# Binder substitutions against a Roseicella DUF2218 domain-containing protein

The target is a DUF2218 domain-containing protein from Roseicella.

Target sequence: MPAPQSQGAQDQGAPNQEASAEARVPTAMAGRYLTQLCKHFGHRVPTGIEDGRGWIAFQGGGCTLETDGDSLVMRIAAEDAASLARLEEVAASHLQRFAFRETLQIAWQPVG

Starting binder: QNWKNLSKKERERKIKRFLRVMRRDFERRAKKYGSKSDRKFYQRFLKKAAKKMLEKGWSDEDILNI

The two are predicted to dock like this:
Amino acid sequence: MPAPQSQGAQDQGAPNQEASAEARVPTAMAGRYLTQLCKHFGHRVPTGIEDGRGWIAFQGGGCTLETDGDSLVMRIAAEDAASLARLEEVAASHLQRFAFRETLQIAWQPVG
Amino acid sequence: QNWKNLSKKERERKIKRFLRVMRRDFERRAKKYGSKSDRKFYQRFLKKAAKKMLEKGWSDEDILNI
């Protein structure tokens, strides 16, 4: 029964090369960090906040951000593993810099 | 190389790739995020991101240091 939805056949994107990851970061300041990340990167790349959820359109991939209780949840999807690793470092290093008054546990878990 | 030095066709190709990567990621996770609110957020995200990428282009400065 699964009919392949072969749309964009001219586009040679390779979905099996794409990679994604998620980090759930415990912090009472999750909303503040979400806003700080979107504002900071918005000087260089497209960003936005929609109904308390953030997005950042990096080259090579994108990051979405949301709060879930006392956690900041960051999700990155990237066109390949190298881009994913780079964007994980970019997001984590900036979050750690903003969180100068606390120690954050940032651990990326591959998805898929 | 600097994104703004690319042809319009190459910039459009990069934007299409970005949108496809993001849409595929959402579809893979849709059983967790199948609500109308999740779909609405994703639609707004992709539309606004594409518009901004067409208007301004991406900076390719070292984003690790900004």

Every structure and binding effect described here comes from computation, not from measurement.

## 1. Phe45Ile and Lys48Met

Q: In binder helix 2, Phe45 rests on target Trp55 and Thr64, while Lys48 lies against Trp55 and forms a salt bridge with target Glu50. What do Phe45Ile and Lys48Met do together?

A: Predicted affinity is much lower, so the starting design remains the incumbent, the best so far. Both new residues touch Trp55, but the salt bridge and position 45's contact with Thr64 disappear, and the binder shifts. Either substitution could be responsible.

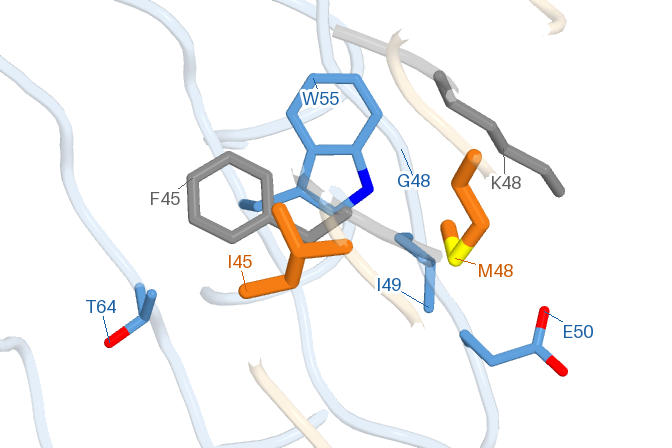
Phe45Ile and Lys48Met near target Glu50, Trp55 and Thr64, with old side chains gray, new ones orange and target residues blue. The close-ups each come from a single predicted structure, whose polar contacts are dashed; the description keeps to bonds found in a majority of the models.

## 2. Arg29Gln

Q: Binder Arg29, in helix 1, sits against target Arg75, another positive side chain. How does Arg29Gln fare?

A: The variant is expected to be a stronger binder and becomes the incumbent. Gln29 only grazes Arg75, and the neutral amide probably relieves repulsion between like charges.

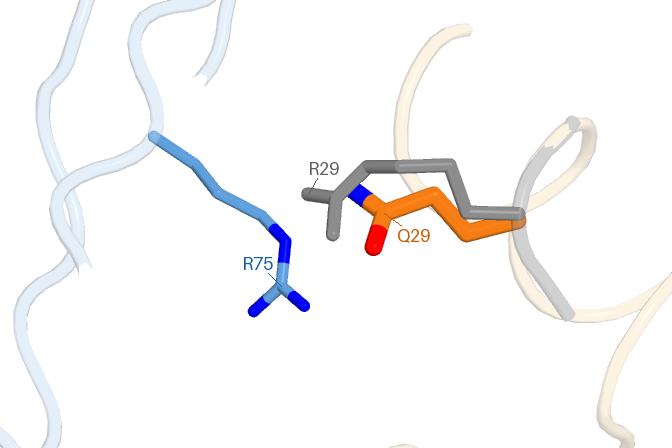
Arg29Gln beside target Arg75.

## 3. Tyr42Leu and Arg44Lys

Q: In binder helix 2, Tyr42 touches target Thr64 and Arg44 pairs with target Asp51. What follows from Tyr42Leu with Arg44Lys?

A: Predicted affinity is essentially unchanged, and neither substitution is kept. Leu42 makes no lasting target contact, while Lys44 preserves the salt bridge and leans on target Glu50. Both changes may be tolerated, or they may offset each other.

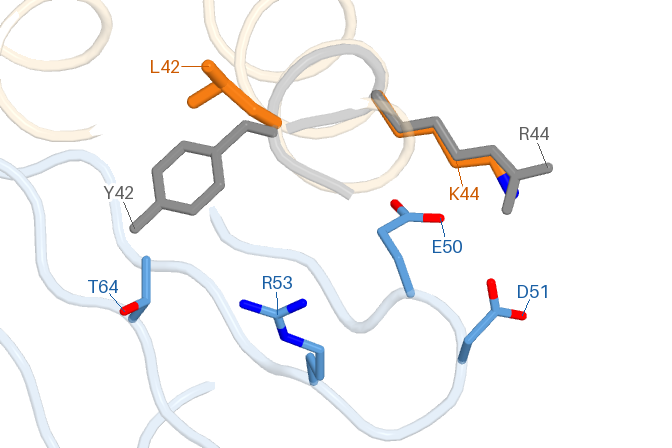
Tyr42Leu and Arg44Lys with target Glu50, Asp51 and Thr64.

## 4. Lys14Arg

Q: Lys14, in binder helix 1, just brushes target Gln59. Does Lys14Arg make a difference?

A: Predicted affinity is lower, and the incumbent stays. Arginine keeps the charge and the same faint touch, so the contacts do not explain the drop.

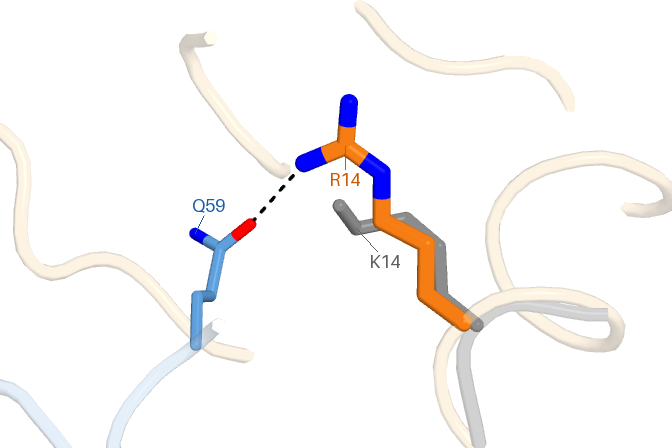
Lys14Arg near target Gln59.

## 5. Arg24Lys

Q: Binder Arg24, in helix 1, forms a salt bridge with target Glu18. What happens with Arg24Lys?

A: A weaker binder is expected, so Arg24 is retained. Lysine still pairs with Glu18 and also lies against it. Arginine's broad guanidinium group may offer the carboxylate better hydrogen-bond geometry.

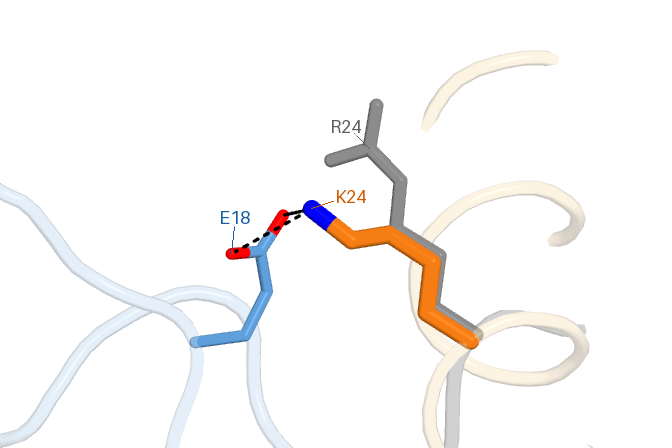
Arg24Lys beside target Glu18.

## 6. Phe18Arg and Tyr42Gln

Q: Phe18, in binder helix 1, covers target Ala57, Gly61 and Gly62, and Tyr42 in helix 2 meets target Thr64. How do Phe18Arg and Tyr42Gln fare?

A: The pair has lower predicted affinity and is dropped. Arg18 hydrogen-bonds to the target backbone at Ala57 and Phe58 and touches target Gln59, while Gln42 has no stable contact. Taking a flat ring off the glycines may be costly, though the two effects cannot be separated.

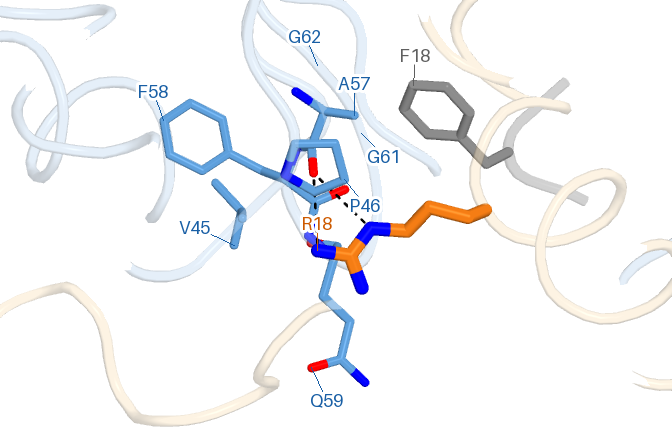
Phe18Arg among target Ala57, Phe58, Gln59, Gly61 and Gly62.

## 7. Lys14Gln

Q: Lys14Gln removes the charge from the binder helix 1 residue that grazes target Gln59. What is the effect?

A: The variant is expected to be a much weaker binder, and Lys14 stays. Gln14 skims target Ala57 and Gln59, and the binder moves, taking its Phe18 and Met22 off target Gly61. Why so peripheral a lysine matters is unclear.

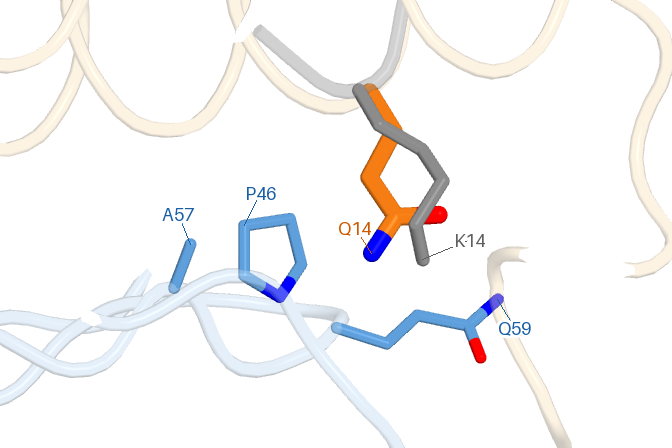
Lys14Gln near target Ala57 and Gln59, with the old binder superimposed on the new pose.

## 8. Val21Asp and Ile66Tyr

Q: Val21, in binder helix 1, contacts target Glu18, Ala78 and Glu79. The binder's terminal Ile66 touches target Arg44 and makes a backbone hydrogen bond to target His40. What do Val21Asp and Ile66Tyr do?

A: Predicted affinity is far lower, and both are discarded. The binder cannot be placed reliably, so its new contacts are unknown. Aspartate near two glutamates could be repelled, or tyrosine could be too bulky.

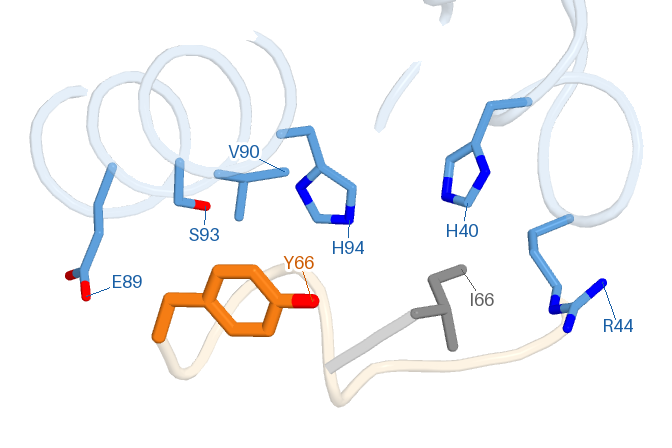
Ile66Tyr near target His40 and Arg44, with the variant superimposed on the earlier pose.

## 9. Phe41Leu and Ser59Ala

Q: Binder Phe41, in helix 2, spans target Glu50, Arg53, Gly54, Trp55 and Thr64. Binder Ser59, in a loop, shares a backbone hydrogen bond with target Arg44. What comes of Phe41Leu with Ser59Ala?

A: The incumbent holds, as predicted affinity is lower. In a shifted pose, Leu41 scarcely reaches Arg53 and Ala59 has no persistent contact. Lost ring packing is a plausible cause, but Ser59Ala may contribute.

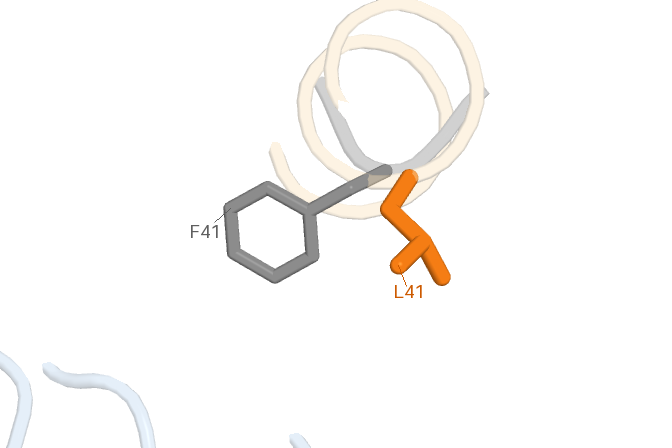
Phe41Leu, with the old binder superimposed on the new pose and no target residue near enough to draw.

## 10. Phe18Gln

Q: Binder Phe18 lies across target Ala57, Gly61 and Gly62. How does Phe18Gln perform alone?

A: A much weaker binder is expected, and Phe18 is kept. Gln18 hydrogen-bonds to the target backbone at Phe58 and Gly61 but rests only on Gly61. These polar bonds apparently cannot replace the ring's broad nonpolar coverage.

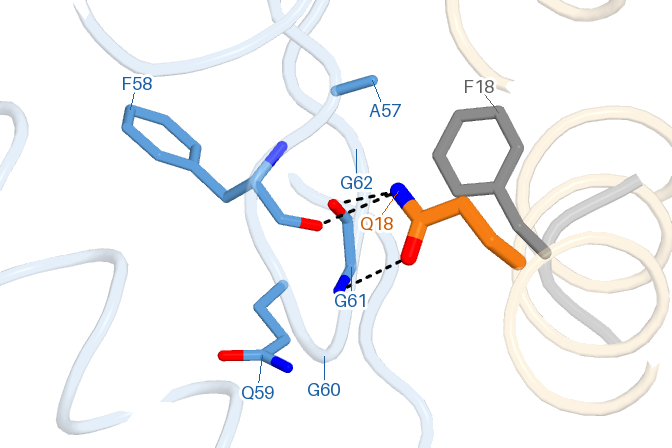
Phe18Gln with target Ala57, Phe58, Gly61 and Gly62.

## 11. Glu61Met

Q: Glu61, in the binder's C-terminal loop, lightly touches target Arg44. What does Glu61Met change?

A: Predicted affinity is lower, so the glutamate remains. Met61 finds no steady partner, and binder Ile63 loses contact with target Val90. A negative charge near target Arg44 probably helps even without tight contact.

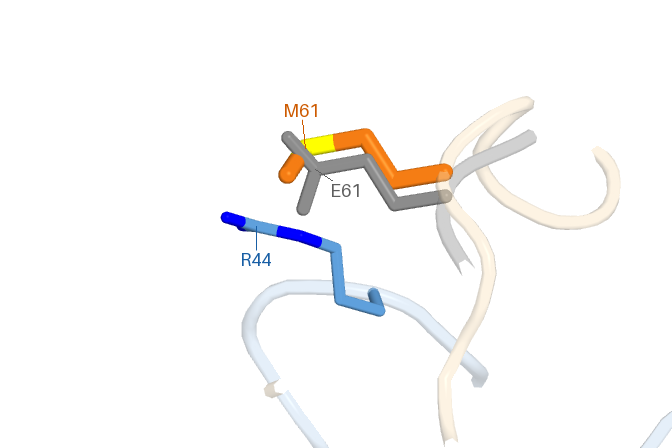
Glu61Met near target Arg44.

## 12. Phe18Leu

Q: Phe18Leu replaces the binder's ring over target Ala57, Gly61 and Gly62 with a branched hydrophobic side chain. What results?

A: Predicted affinity is much lower, and the variant is set aside. Leu18 reaches Ala57 and Gly61 but not Gly62, and binder Met22 loses Gly61. Hydrophobicity alone seems insufficient: glycines leave the backbone exposed, which likely suits a flat ring.

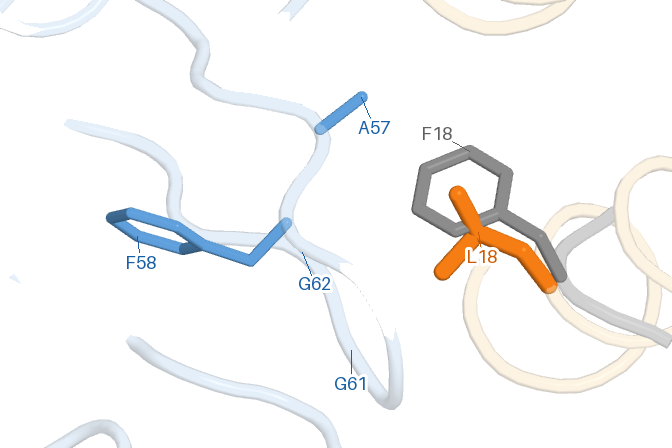
Phe18Leu against target Ala57, Gly61 and Gly62.

## 13. Ala49Glu

Q: Ala49, in binder helix 2, sits against target Trp55. How does Ala49Glu compare?

A: It is expected to be a far weaker binder and is not adopted. No dependable pose emerges. A larger, charged side chain probably cannot fit where a methyl group meets the indole ring.

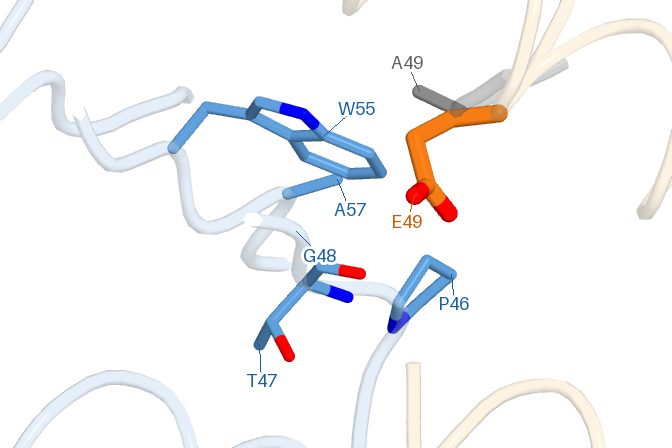
Ala49Glu near target Trp55, with the variant superimposed on the earlier pose.

## 14. Phe41Met

Q: Binder Phe41 contacts target Glu50, Arg53, Gly54, Trp55 and Thr64. What does Phe41Met do by itself?

A: The incumbent stands, because predicted affinity is much lower. Of those partners, Met41 keeps only Arg53. As with leucine, the side chain seems unable to cover the surface that the ring spans.

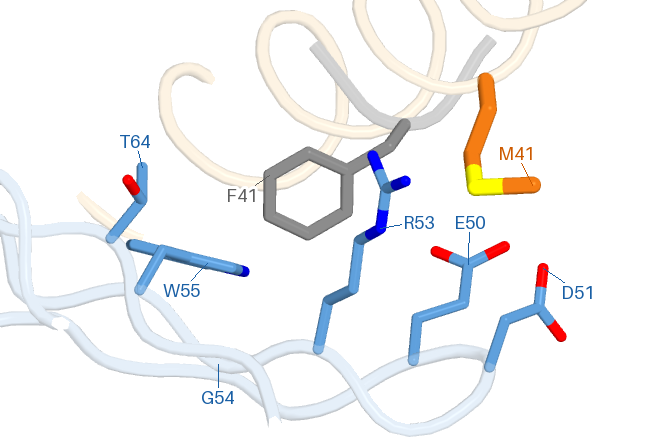
Phe41Met with target Glu50, Arg53, Trp55 and Thr64.

## 15. Met22Tyr and Leu64Ile

Q: Met22, in binder helix 1, lies on target Gly61, Gly62 and Ala77, while the binder's loop residue Leu64 touches target Glu89 and Val90. What follows from Met22Tyr with Leu64Ile?

A: A much weaker binder is expected, and neither is carried forward. Tyr22 loses Gly61 but hydrogen-bonds to the target backbone at Gly62, Cys63 and Ala77. Ile64 keeps leucine's partners, which makes tyrosine's bulk the likelier cause, though this variant does not isolate it.

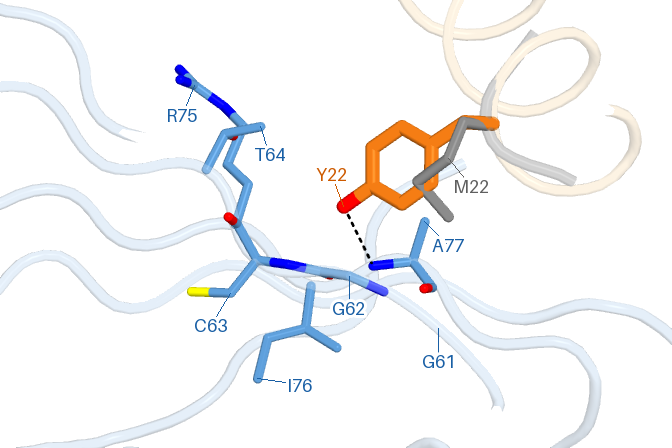
Met22Tyr among target Gly61, Gly62, Cys63 and Ala77.

## 16. Arg24Ile

Q: Binder Arg24 pairs with target Glu18. What is the effect of Arg24Ile?

A: Predicted affinity is far lower, leaving the incumbent in place. Ile24 touches Glu18 but cannot form a salt bridge. The binder shifts, and its Asp38 loses a bridge to target Arg53. Given lysine's milder penalty, positive charge here probably helps anchor helix 1.

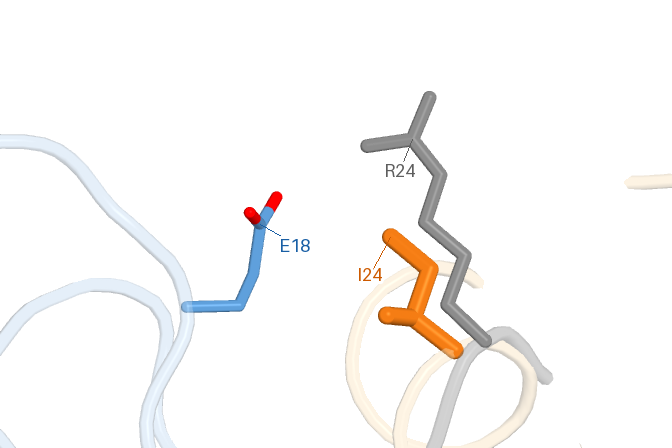
Arg24Ile beside target Glu18.

## 17. Asn2Leu and Ile63Pro

Q: In the binder's terminal loops, Asn2 has no regular target contact and Ile63 rests on target Phe58 and Val90. How do Asn2Leu and Ile63Pro fare?

A: Predicted affinity is higher, and this variant becomes the incumbent. Leu2 likewise lacks a steady partner, Pro63 keeps isoleucine's contacts, and binder Glu61 settles against target Arg44. Proline may stiffen the loop in a useful shape, but neither substitution can be credited alone.

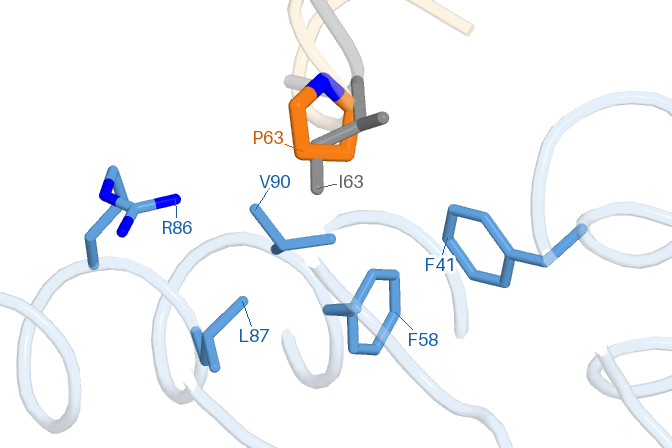
Ile63Pro beside target Phe58 and Val90.

## 18. Leu64Ala

Q: Leu64, in the binder's C-terminal loop, contacts target Glu89 and Val90. What happens with Leu64Ala?

A: Predicted affinity stays about level, and the incumbent keeps Leu64. Ala64 only brushes target Val90 and His94, suggesting that leucine's packing adds little.

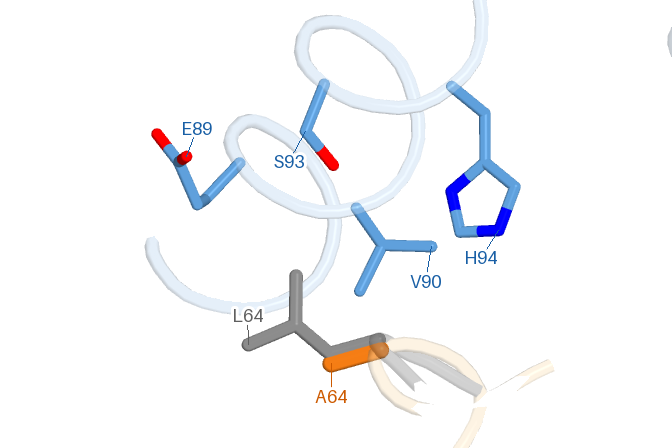
Leu64Ala near target Glu89, Val90 and His94.

## What this target wants from a binder

The best design carries Asn2Leu, Arg29Gln and Ile63Pro. It is expected to be a much stronger binder than the starting design, and its interface is modelled with confidence.

Best binder: QLWKNLSKKERERKIKRFLRVMRRDFERQAKKYGSKSDRKFYQRFLKKAAKKMLEKGWSDEDPLNI

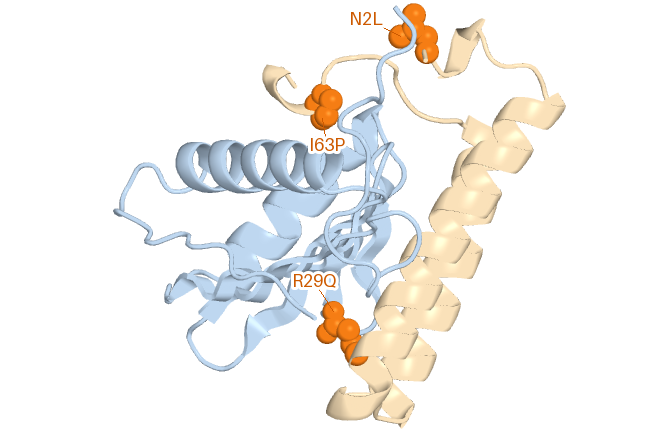
The final complex, with the target pale blue, the binder pale orange and side chains that differ from the start as orange spheres.

The predictions favor aromatic rings on the target's strands: binder Phe18 over target Ala57, Gly61 and Gly62, and binder Phe41 across the patch around target Trp55. They also favor a small residue at binder position 49, facing that tryptophan. Binder Val21, Met22, Phe45 and Lys48 look worth keeping, although each is changed only in a paired substitution.

Around this core, the favored binder has arginine at 24 opposite target Glu18, glutamate at 61 near target Arg44, and neutral glutamine at 29 beside target Arg75. Its Lys14 is preferred for unclear reasons. Pro63 is favored in company with Leu2, while binder positions 42, 44 and 64 appear more tolerant.

The predictions argue against trading the core rings for aliphatic or polar side chains, even when new hydrogen bonds form. They also disfavor putting glutamate at binder position 49, facing target Arg75 with another arginine, and removing the complementary charges at binder positions 24 and 61.